Student: The target is a DUF3726 domain-containing protein from Rhodobacterales.

Target sequence: MIVQAGDDWSLGEVQSLCVKAARGAGRAVGLAEDAGRAARWLHARGQDGTGALARLLQATDGLPVSKLVPRLPDFSPAHEGICPLVLGGYLSDMGTLPSGPIGPVWSPELLQPLLANLSASGVDVVFPPSVHEPVTARMMPRMTMLNPSQSRAEVSPETMDALLVFAARTYAPATAQSRAGAGSALSDND

Starting minibinder: SREARREFRELVKKFLRFAEKLLHRADRNFDLAEAMEEQLEELREERDDDDDDDEEIEEAYEEAIEEFREKASSILASILREARNLIELARRL

Predicted starting complex, target first:
């Protein structure tokens, strides 16, 4: 099977789709925007950010946010696994890397971009391979920066379909004029 | 002058992009505070009345909630401070 040039996605398209998918899955605005940036960051570095997000959203679909949050003080899961968007936001804003393993965490590769500000060269997230289960992860400062190497993202049809199902939940039956009026009324005359 | 006003408009555009990124961070901190609050409510519903550890655990949640709210408020204050700086600059034009 040959991937055509039109099957590749720009990093901006990936980011926008992932924001909409996370919103459709019920993540609040700030966490959804983090999801988009994290998926984009991973694809820019040759990693499957959209797949990681799709698996997270599928595994946690229908769960209230209280089941996605780490329990304090030990960062254990309140349910089957911690949401990496919640955990990453928590750790990033608190400014401290945990010294030991945390988890189980769903799709822990998403933590890597979310924690990048906690060390001069970013953070590695180490975890065993997993497809269907949350796993224990360890976070360690990197010695050298991991730089972007790609300007396009390859997204599998299965991942695309899953993300589009979630993104479709953001649809509201409203006219374009109604939405345009509400949004564009704040445009200034710059 | 026309050139000064064009440069000011560019500065305003840069501020608006900056503010949008900071508002995203503030939204995230408010979201995290709300998520932690929901967790705390569930902890309280499961609570054993005699447990020594429950009070310390609840305090850890309350501290995290307050920290996120304080960070969100600080971000909003920073945005307001920059907006005031732009208003003062505009008055000199």
């Amino acid at each position: 099977m040959i991937v055509q040039a039109g099957d590749d996605w720009s990093l901006g398209e990936v980011q926008s789709l992932c924001v909409k998918a996370a919103r459709g899955a019920g993540r609040a605005v700030g966490l959804a925007e983090d999801a988009g940036r994290a998926a984009r960051w991973l694809h820019a570095r040759g990693q499957d950010g959209t797949g990681a997000l799709a698996r997270l959203l599928q595994a946690t679909d229908g769960l209230p946010v209280s089941k996605l949050v780490p329990r304090l003080p030990d960062f254990s899961p309140a349910h089957e696994g911690i949401c990496p968007l919640v955990l990453g936001g928590y750790l990033s804003d608190m400014g401290t890397l945990p010294s030991g393993p945390i988890g189980p965490v769903w799709s822990p590769e998403l933590l890597q971009p979310l924690l990048a500000n906690l060390s001069a060269s970013g953070v590695d997230v180490v975890f065993p391979p997993s497809v269907h289960e949350p796993v224990t992860a360890r976070m360690m400062p990197r010695m050298t920066m991991l730089n972007p190497s790609q300007s396009r993202a390859e997204v599998s049809p299965e991942t695309m379909d899953a993300l589009l199902v979630f993104a479709a939940r953001t649809y509201a039956p409203a006219t374009a004029q109604s939405r345009a009026g509400a949004g564009s009324a704040l445009s200034d005359n710059d | 002058s026309r050139e000064a006003r064009r440069e000011f408009r560019e500065l305003v555009k840069k501020f608006l992009r900056f503010a949008e990124k900071l508002l995203h961070r503030a939204d995230r901190n408010f979201d995290l505070a709300e998520a932690m609050e929901e967790q705390l409510e569930e902890l309280r519903e499961e609570r054993d009345d005699d447990d020594d550890d429950d009070e310390e655990i609840e305090e850890a949640y309350e501290e995290a909630i307050e920290e996120f709210r304080e960070k969100a408020s600080s971000i909003l204050a920073s945005i307001l401070r920059e907006a005031r700086n732009l208003i003062e600059l505009a008055r000199r034009l």

Tutor: All structures here, and the effects of every sequence change, are computed predictions rather than measurements.

Student: The starting design is our template, the one to beat. Its Leu32, in the first helix, rests against the target's Val86 and Gly89. Should I expect L32D to boost binding?

Tutor: No, expect a steep decline. The variant cannot be placed on the target with confidence, so its contacts are unknown. Aspartate probably puts a charge where leucine supplied a nonpolar surface, and stripping water from an unpaired charge is costly.

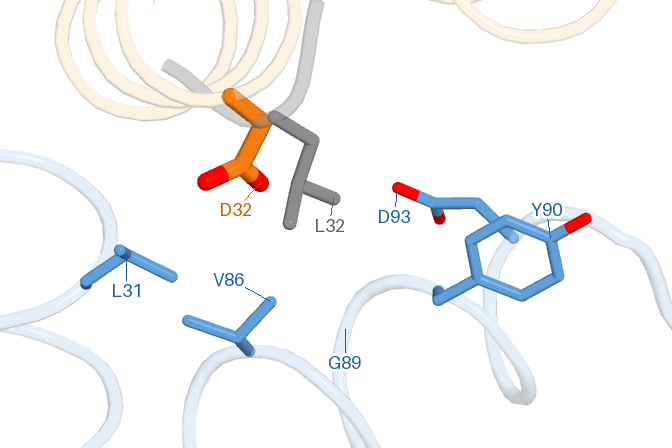
L32D laid onto the template's pose, with the old side chain gray, the new one orange, and target residues including Val86, Gly89 and Asp93 blue. Throughout, dashed lines are the polar contacts of just the one model drawn; only those that persist from model to model count as bonds in the text.

Student: Does L32R, replacing that same leucine beside the target's Val86 and Gly89, retain, exceed or fall short of the template's binding?

Tutor: It is predicted to fall short, and no reliable arrangement emerges. The target has acidic residues nearby, Asp34 and Asp93, but arginine may be too long and polar for this particular spot.

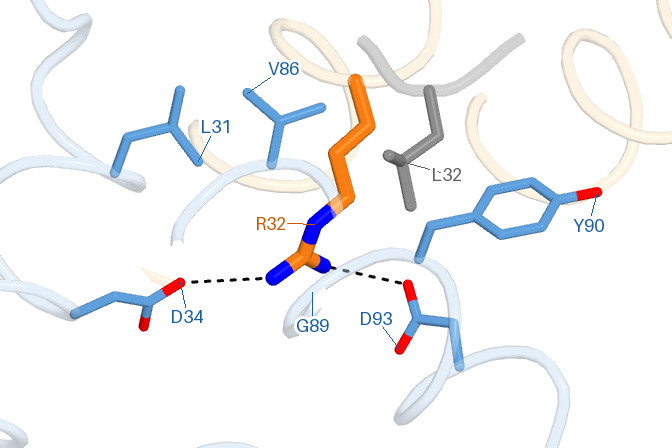
L32R among target residues including Asp34, Val86, Gly89 and Asp93.

Student: L32A trims the side chain that meets the target's Val86 and Gly89 to a methyl group. Is binding better, or not?

Tutor: Not. It is predicted to be worse, with the binder's placement uncertain. Alanine brings no charge and suits a helix, which suggests that losing nonpolar bulk is itself a cost.

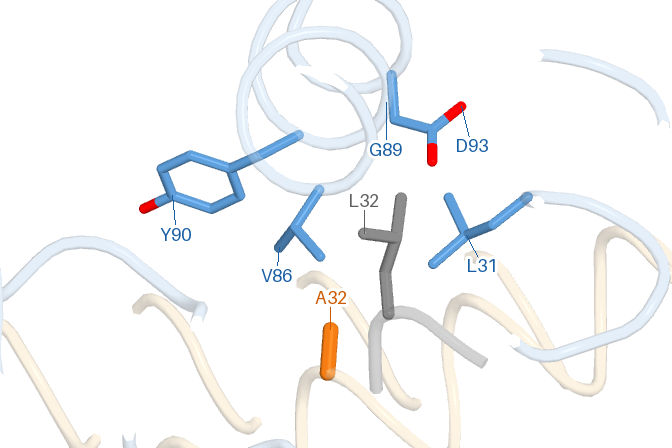
L32A with the target's Leu31, Val86, Gly89 and Tyr90.

Student: Farther along that helix, Glu42 touches and hydrogen-bonds to the target's Ser66 and forms a salt bridge with its Lys67. How does binding shift, if at all, with E42Q?

Tutor: Predicted binding hardly shifts, so the template stays. Gln42 keeps the hydrogen bond but loses the salt bridge, and the binder's Ala60 parts from the target's Leu72. The charge pair seems to add little, as is common when water competes for both partners.

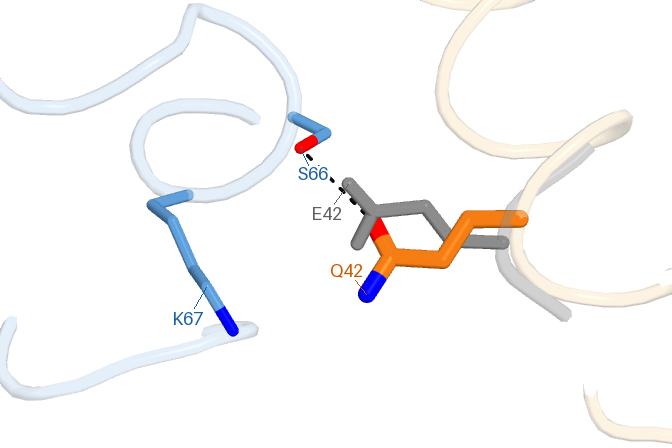
E42Q beside the target's Ser66 and Lys67.

Student: Met36, also in the first helix, lies against the target's Val69, Leu72 and Tyr90. Is M36A bad news for binding?

Tutor: Yes, predicted binding suffers, and there is no trustworthy complex to inspect. Alanine is probably too short to cover the hydrophobic patch that methionine reaches.

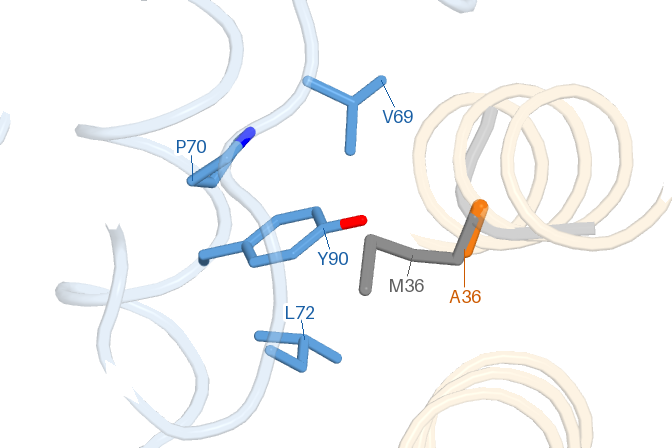
M36A with the target's Val69, Leu72 and Tyr90.

Student: The binder's His24, in the first helix, hydrogen-bonds to the target's Glu33, Asp34 and Arg37. Should H24N be considered a downgrade?

Tutor: No, it is modelled as a lateral move, and is not adopted. Asn24 touches the target's Val29 and Glu33 and hydrogen-bonds to the latter. Elsewhere, binder Arg28 gains contact with target Leu31, while binder Asp31, Leu32 and Glu38 lose interactions with Gly30, Gly89 and Val65, respectively. Histidine's full hydrogen-bond network appears dispensable.

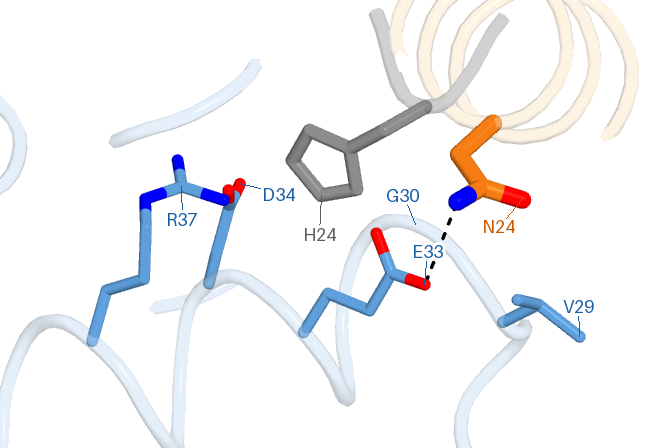
H24N with the target's Val29, Glu33, Asp34 and Arg37.

Student: Val12, early in the binder's first helix, has no consistent contact with the target. Should I expect V12T to boost binding?

Tutor: No, expect essentially no change. Thr12 finds no lasting partner either, and a similarly shaped residue outside the interface probably has little to influence. Valine stays.

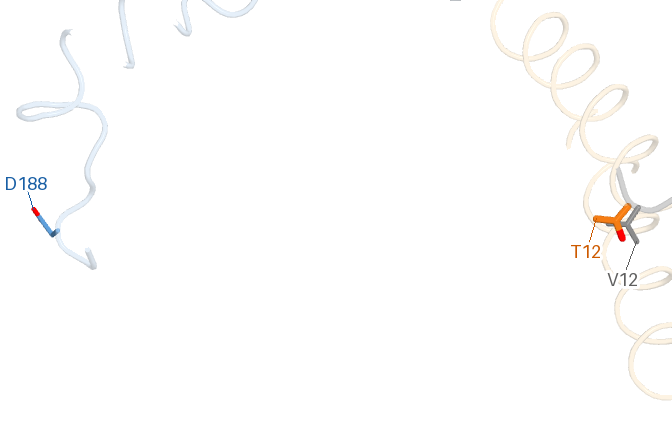
V12T, drawn with the target's Asp188.

Student: L32H puts histidine where the binder's leucine meets the target's Val86 and Gly89. Does it retain, exceed or fall short of the template's binding?

Tutor: It falls short in the prediction, which leaves the binding geometry unresolved. A flat, polar ring is likely a poor substitute for a branched hydrocarbon here.

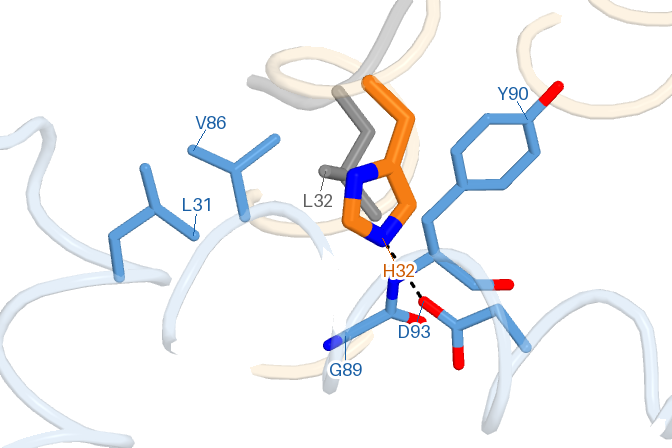
L32H with the target's Val86, Gly89, Tyr90 and Asp93.

Student: In the binder's second helix, Glu67 leans on the target's Met94. Is binding better after E67M, or not?

Tutor: Not better; it is predicted to be about unchanged, so glutamate remains. Met67 still touches Met94, but the binder's Phe68 no longer does. Any benefit from the greasier side chain may be offset by that loss.

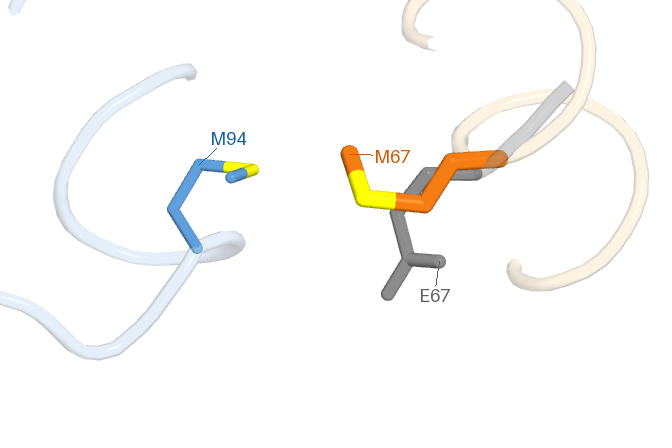
E67M beside the target's Met94.

Student: Lys71, in the same helix, lies against the target's Asp93 and hydrogen-bonds to its backbone. Which way does binding shift, if at all, with K71Y?

Tutor: Predicted binding shifts downward, with no dependable placement of the binder. A stiff aromatic side chain may be unable to reproduce the backbone bond, and the replacement also removes a positive charge beside an acidic residue.

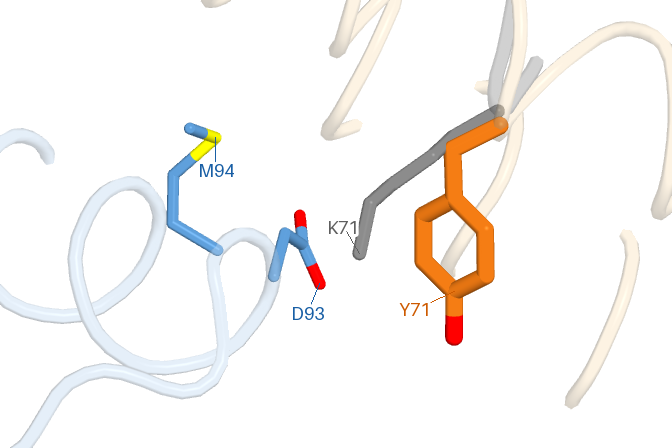
K71Y with the target's Asp93 and Met94.

Student: Back to the binder's Met36, on the target's Val69, Leu72 and Tyr90. Is M36L bad news for binding?

Tutor: No, good news: predicted binding rises, and this variant becomes the template. Leu36 touches the same residues, while binder Ala60 loses contact with target Leu72, so the contacts alone don't explain the gain. Leucine may cover the patch while giving up less flexibility than methionine.

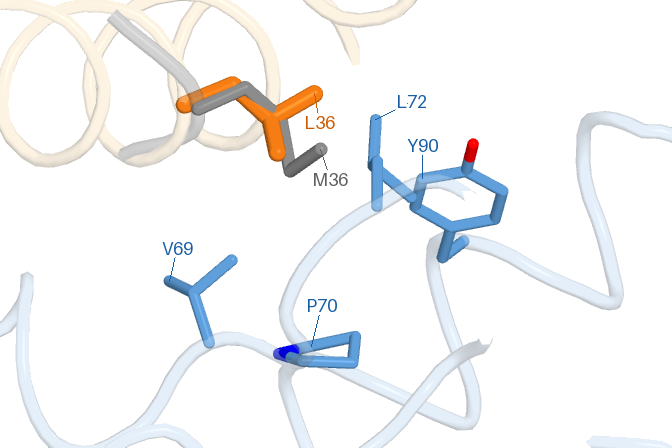
M36L with the target's Val69, Pro70, Leu72 and Tyr90.

Student: Asp27, in the binder's first helix, only grazes the target's Val29 and Gly30. Would D27G count as a downgrade from the new template?

Tutor: No, the prediction is essentially a lateral move, and aspartate is kept. Gly27 has no persistent target contact. The aspartate side chain apparently contributes little in this template.

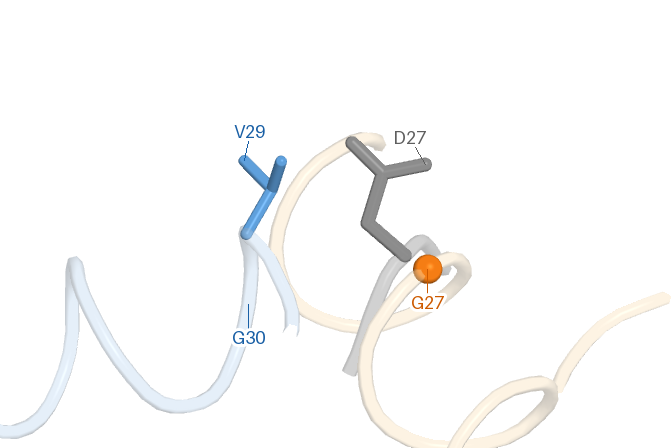
D27G beside the target's Val29 and Gly30.

Student: Tyr61, in the binder's second helix, presses on the target's Leu72 and hydrogen-bonds to its backbone. Should I expect a boost from Y61F?

Tutor: No, expect a large decline, with no convincing bound arrangement. Phenylalanine keeps the ring and lacks only the hydroxyl, which points to the hydrogen bond with that target loop as an important anchor.

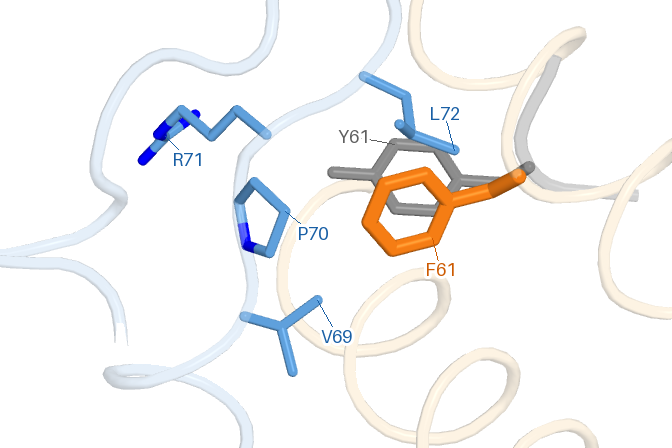
Y61F laid onto the template's pose, with the target's Pro70, Arg71 and Leu72.

Student: Nearby, the binder's Ala64 just brushes the target's Leu72 and Tyr90. Does A64W retain, exceed or fall short of the template's binding?

Tutor: It is expected to fall short, and the complex is too uncertain to read contacts from. A light contact need not mean spare room: tryptophan may crowd the target or its own neighbors.

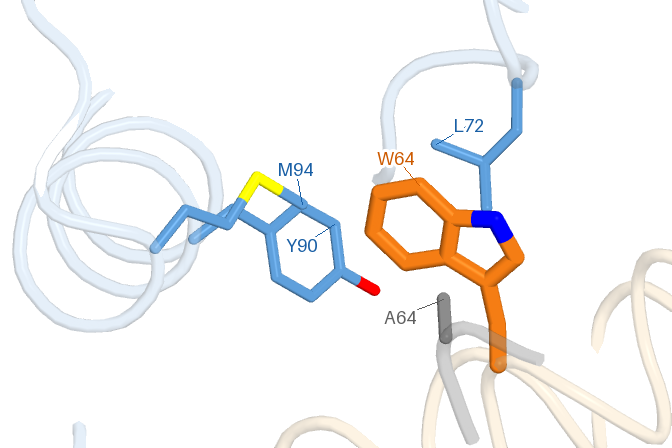
A64W with the target's Leu72, Tyr90 and Met94.

Student: L32N places an amide at the binder position that starts out against the target's Val86 and Gly89. Is binding better, or not?

Tutor: Not. It is predicted to be far worse, and the binder has no well-defined position. Asparagine is neutral and close to leucine in size, so polarity seems damaging here even without a charge.

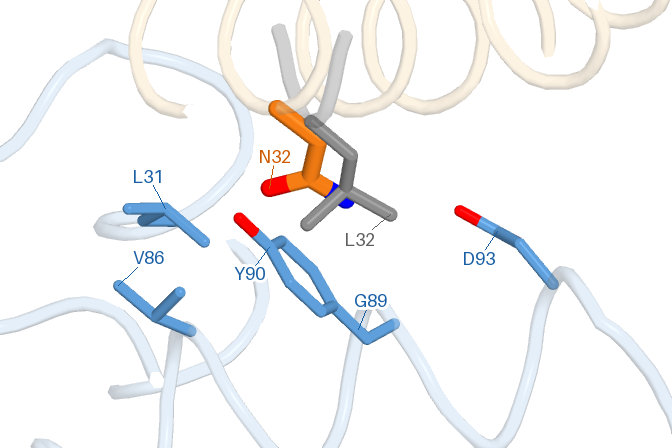
L32N with the target's Val86, Gly89, Tyr90 and Asp93.

Student: Asn29, in the binder's first helix, hydrogen-bonds to the target's Asp93. How does binding shift, if at all, with N29Q?

Tutor: It shifts upward in the prediction, and N29Q joins M36L in the template. Gln29 keeps the hydrogen bond and also rests against Asp93, while binder Glu42 regains its salt bridge with target Lys67. The extra methylene may let the amide reach its partner more comfortably.

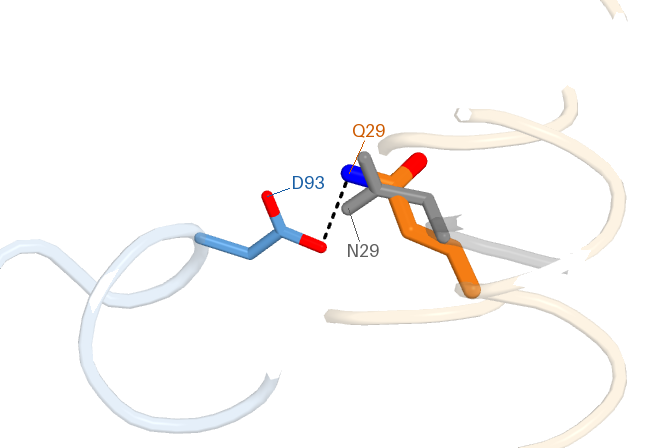
N29Q beside the target's Asp93.

Student: In this template, Leu32 makes only glancing contact with the target's Val86, Gly89, Tyr90 and Asp93. Is L32I bad news for binding?

Tutor: No, good news: computed binding rises, and the replacement is carried forward. Ile32 settles against the target's Tyr90. Isoleucine preserves leucine's size and nonpolar character but branches closer to the backbone, which probably fits this surface better.

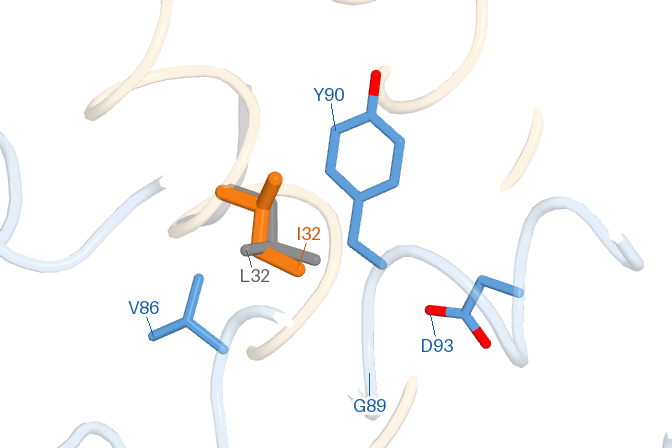
L32I with the target's Val86, Gly89, Tyr90 and Asp93.

Student: The binder's His24 now simply rests on the target's Glu33. Should H24Y be considered a downgrade?

Tutor: No, a predicted upgrade, and it becomes the template. Tyr24 touches the target's Val29 as well as Glu33. Asparagine also reaches both in the starting background without a gain, so the benefit may come from the broader surface of tyrosine's ring, though the templates differ.

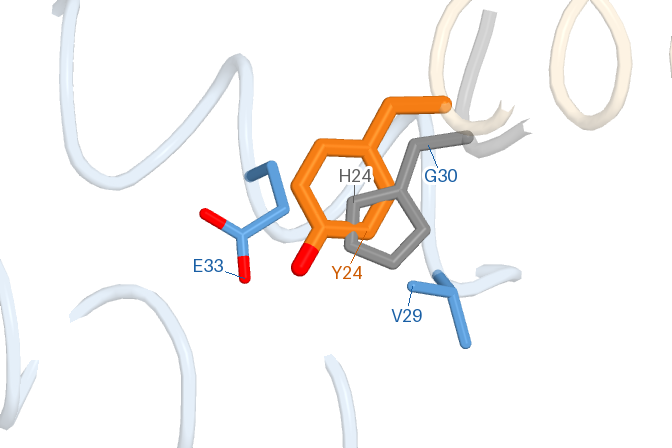
H24Y with the target's Val29, Gly30 and Glu33.

Student: Which design is best overall?

Tutor: H24Y/N29Q/L32I/M36L, which is predicted to bind far better than the starting design, with a confidently modelled interface.

Its sequence: SREARREFRELVKKFLRFAEKLLYRADRQFDIAEALEEQLEELREERDDDDDDDEEIEEAYEEAIEEFREKASSILASILREARNLIELARRL

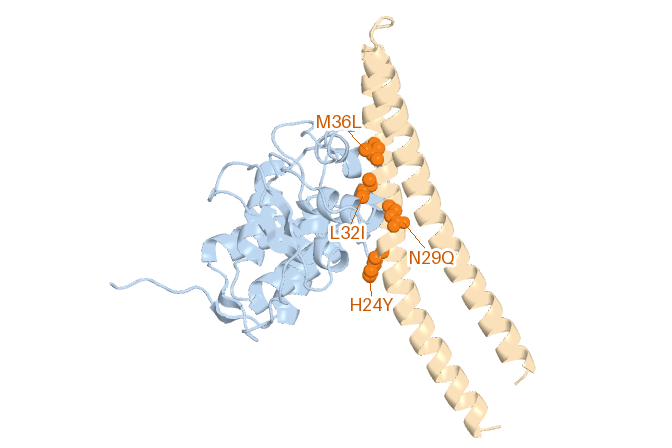
The final complex, with the target pale blue, the binder pale orange and the H24Y/N29Q/L32I/M36L side chains as orange spheres.

Student: What does this target want from a binder?

Tutor: The predictions favor a nonpolar center built from medium-sized, branched side chains: the binder's Ile32 against the target's Gly89 and Tyr90, and Leu36 against its Val69 and Leu72. Beside them, they favor tyrosine at binder position 61, with its hydroxyl bonded to the target's Leu72 backbone.

Around the target's Asp93, they favor long polar side chains. The binder's Gln29 hydrogen-bonds to that residue, and Lys71 to its backbone. At binder position 24, tyrosine is preferred over the target's Val29 and Glu33. Binder Arg28 forms salt bridges with target Asp34 and Asp93, and binder Phe68 covers target Tyr90, Asp93 and Met94, though no variant tests either.

The predictions argue against polar or charged residues at binder position 32, alanine at 32 or 36, removing the hydroxyl at 61, tryptophan at 64 and tyrosine at 71. The replacements tried at 12, 27, 42 and 67 make little difference. Overall, they favor modest changes of shape and reach that preserve the chemistry of an existing contact.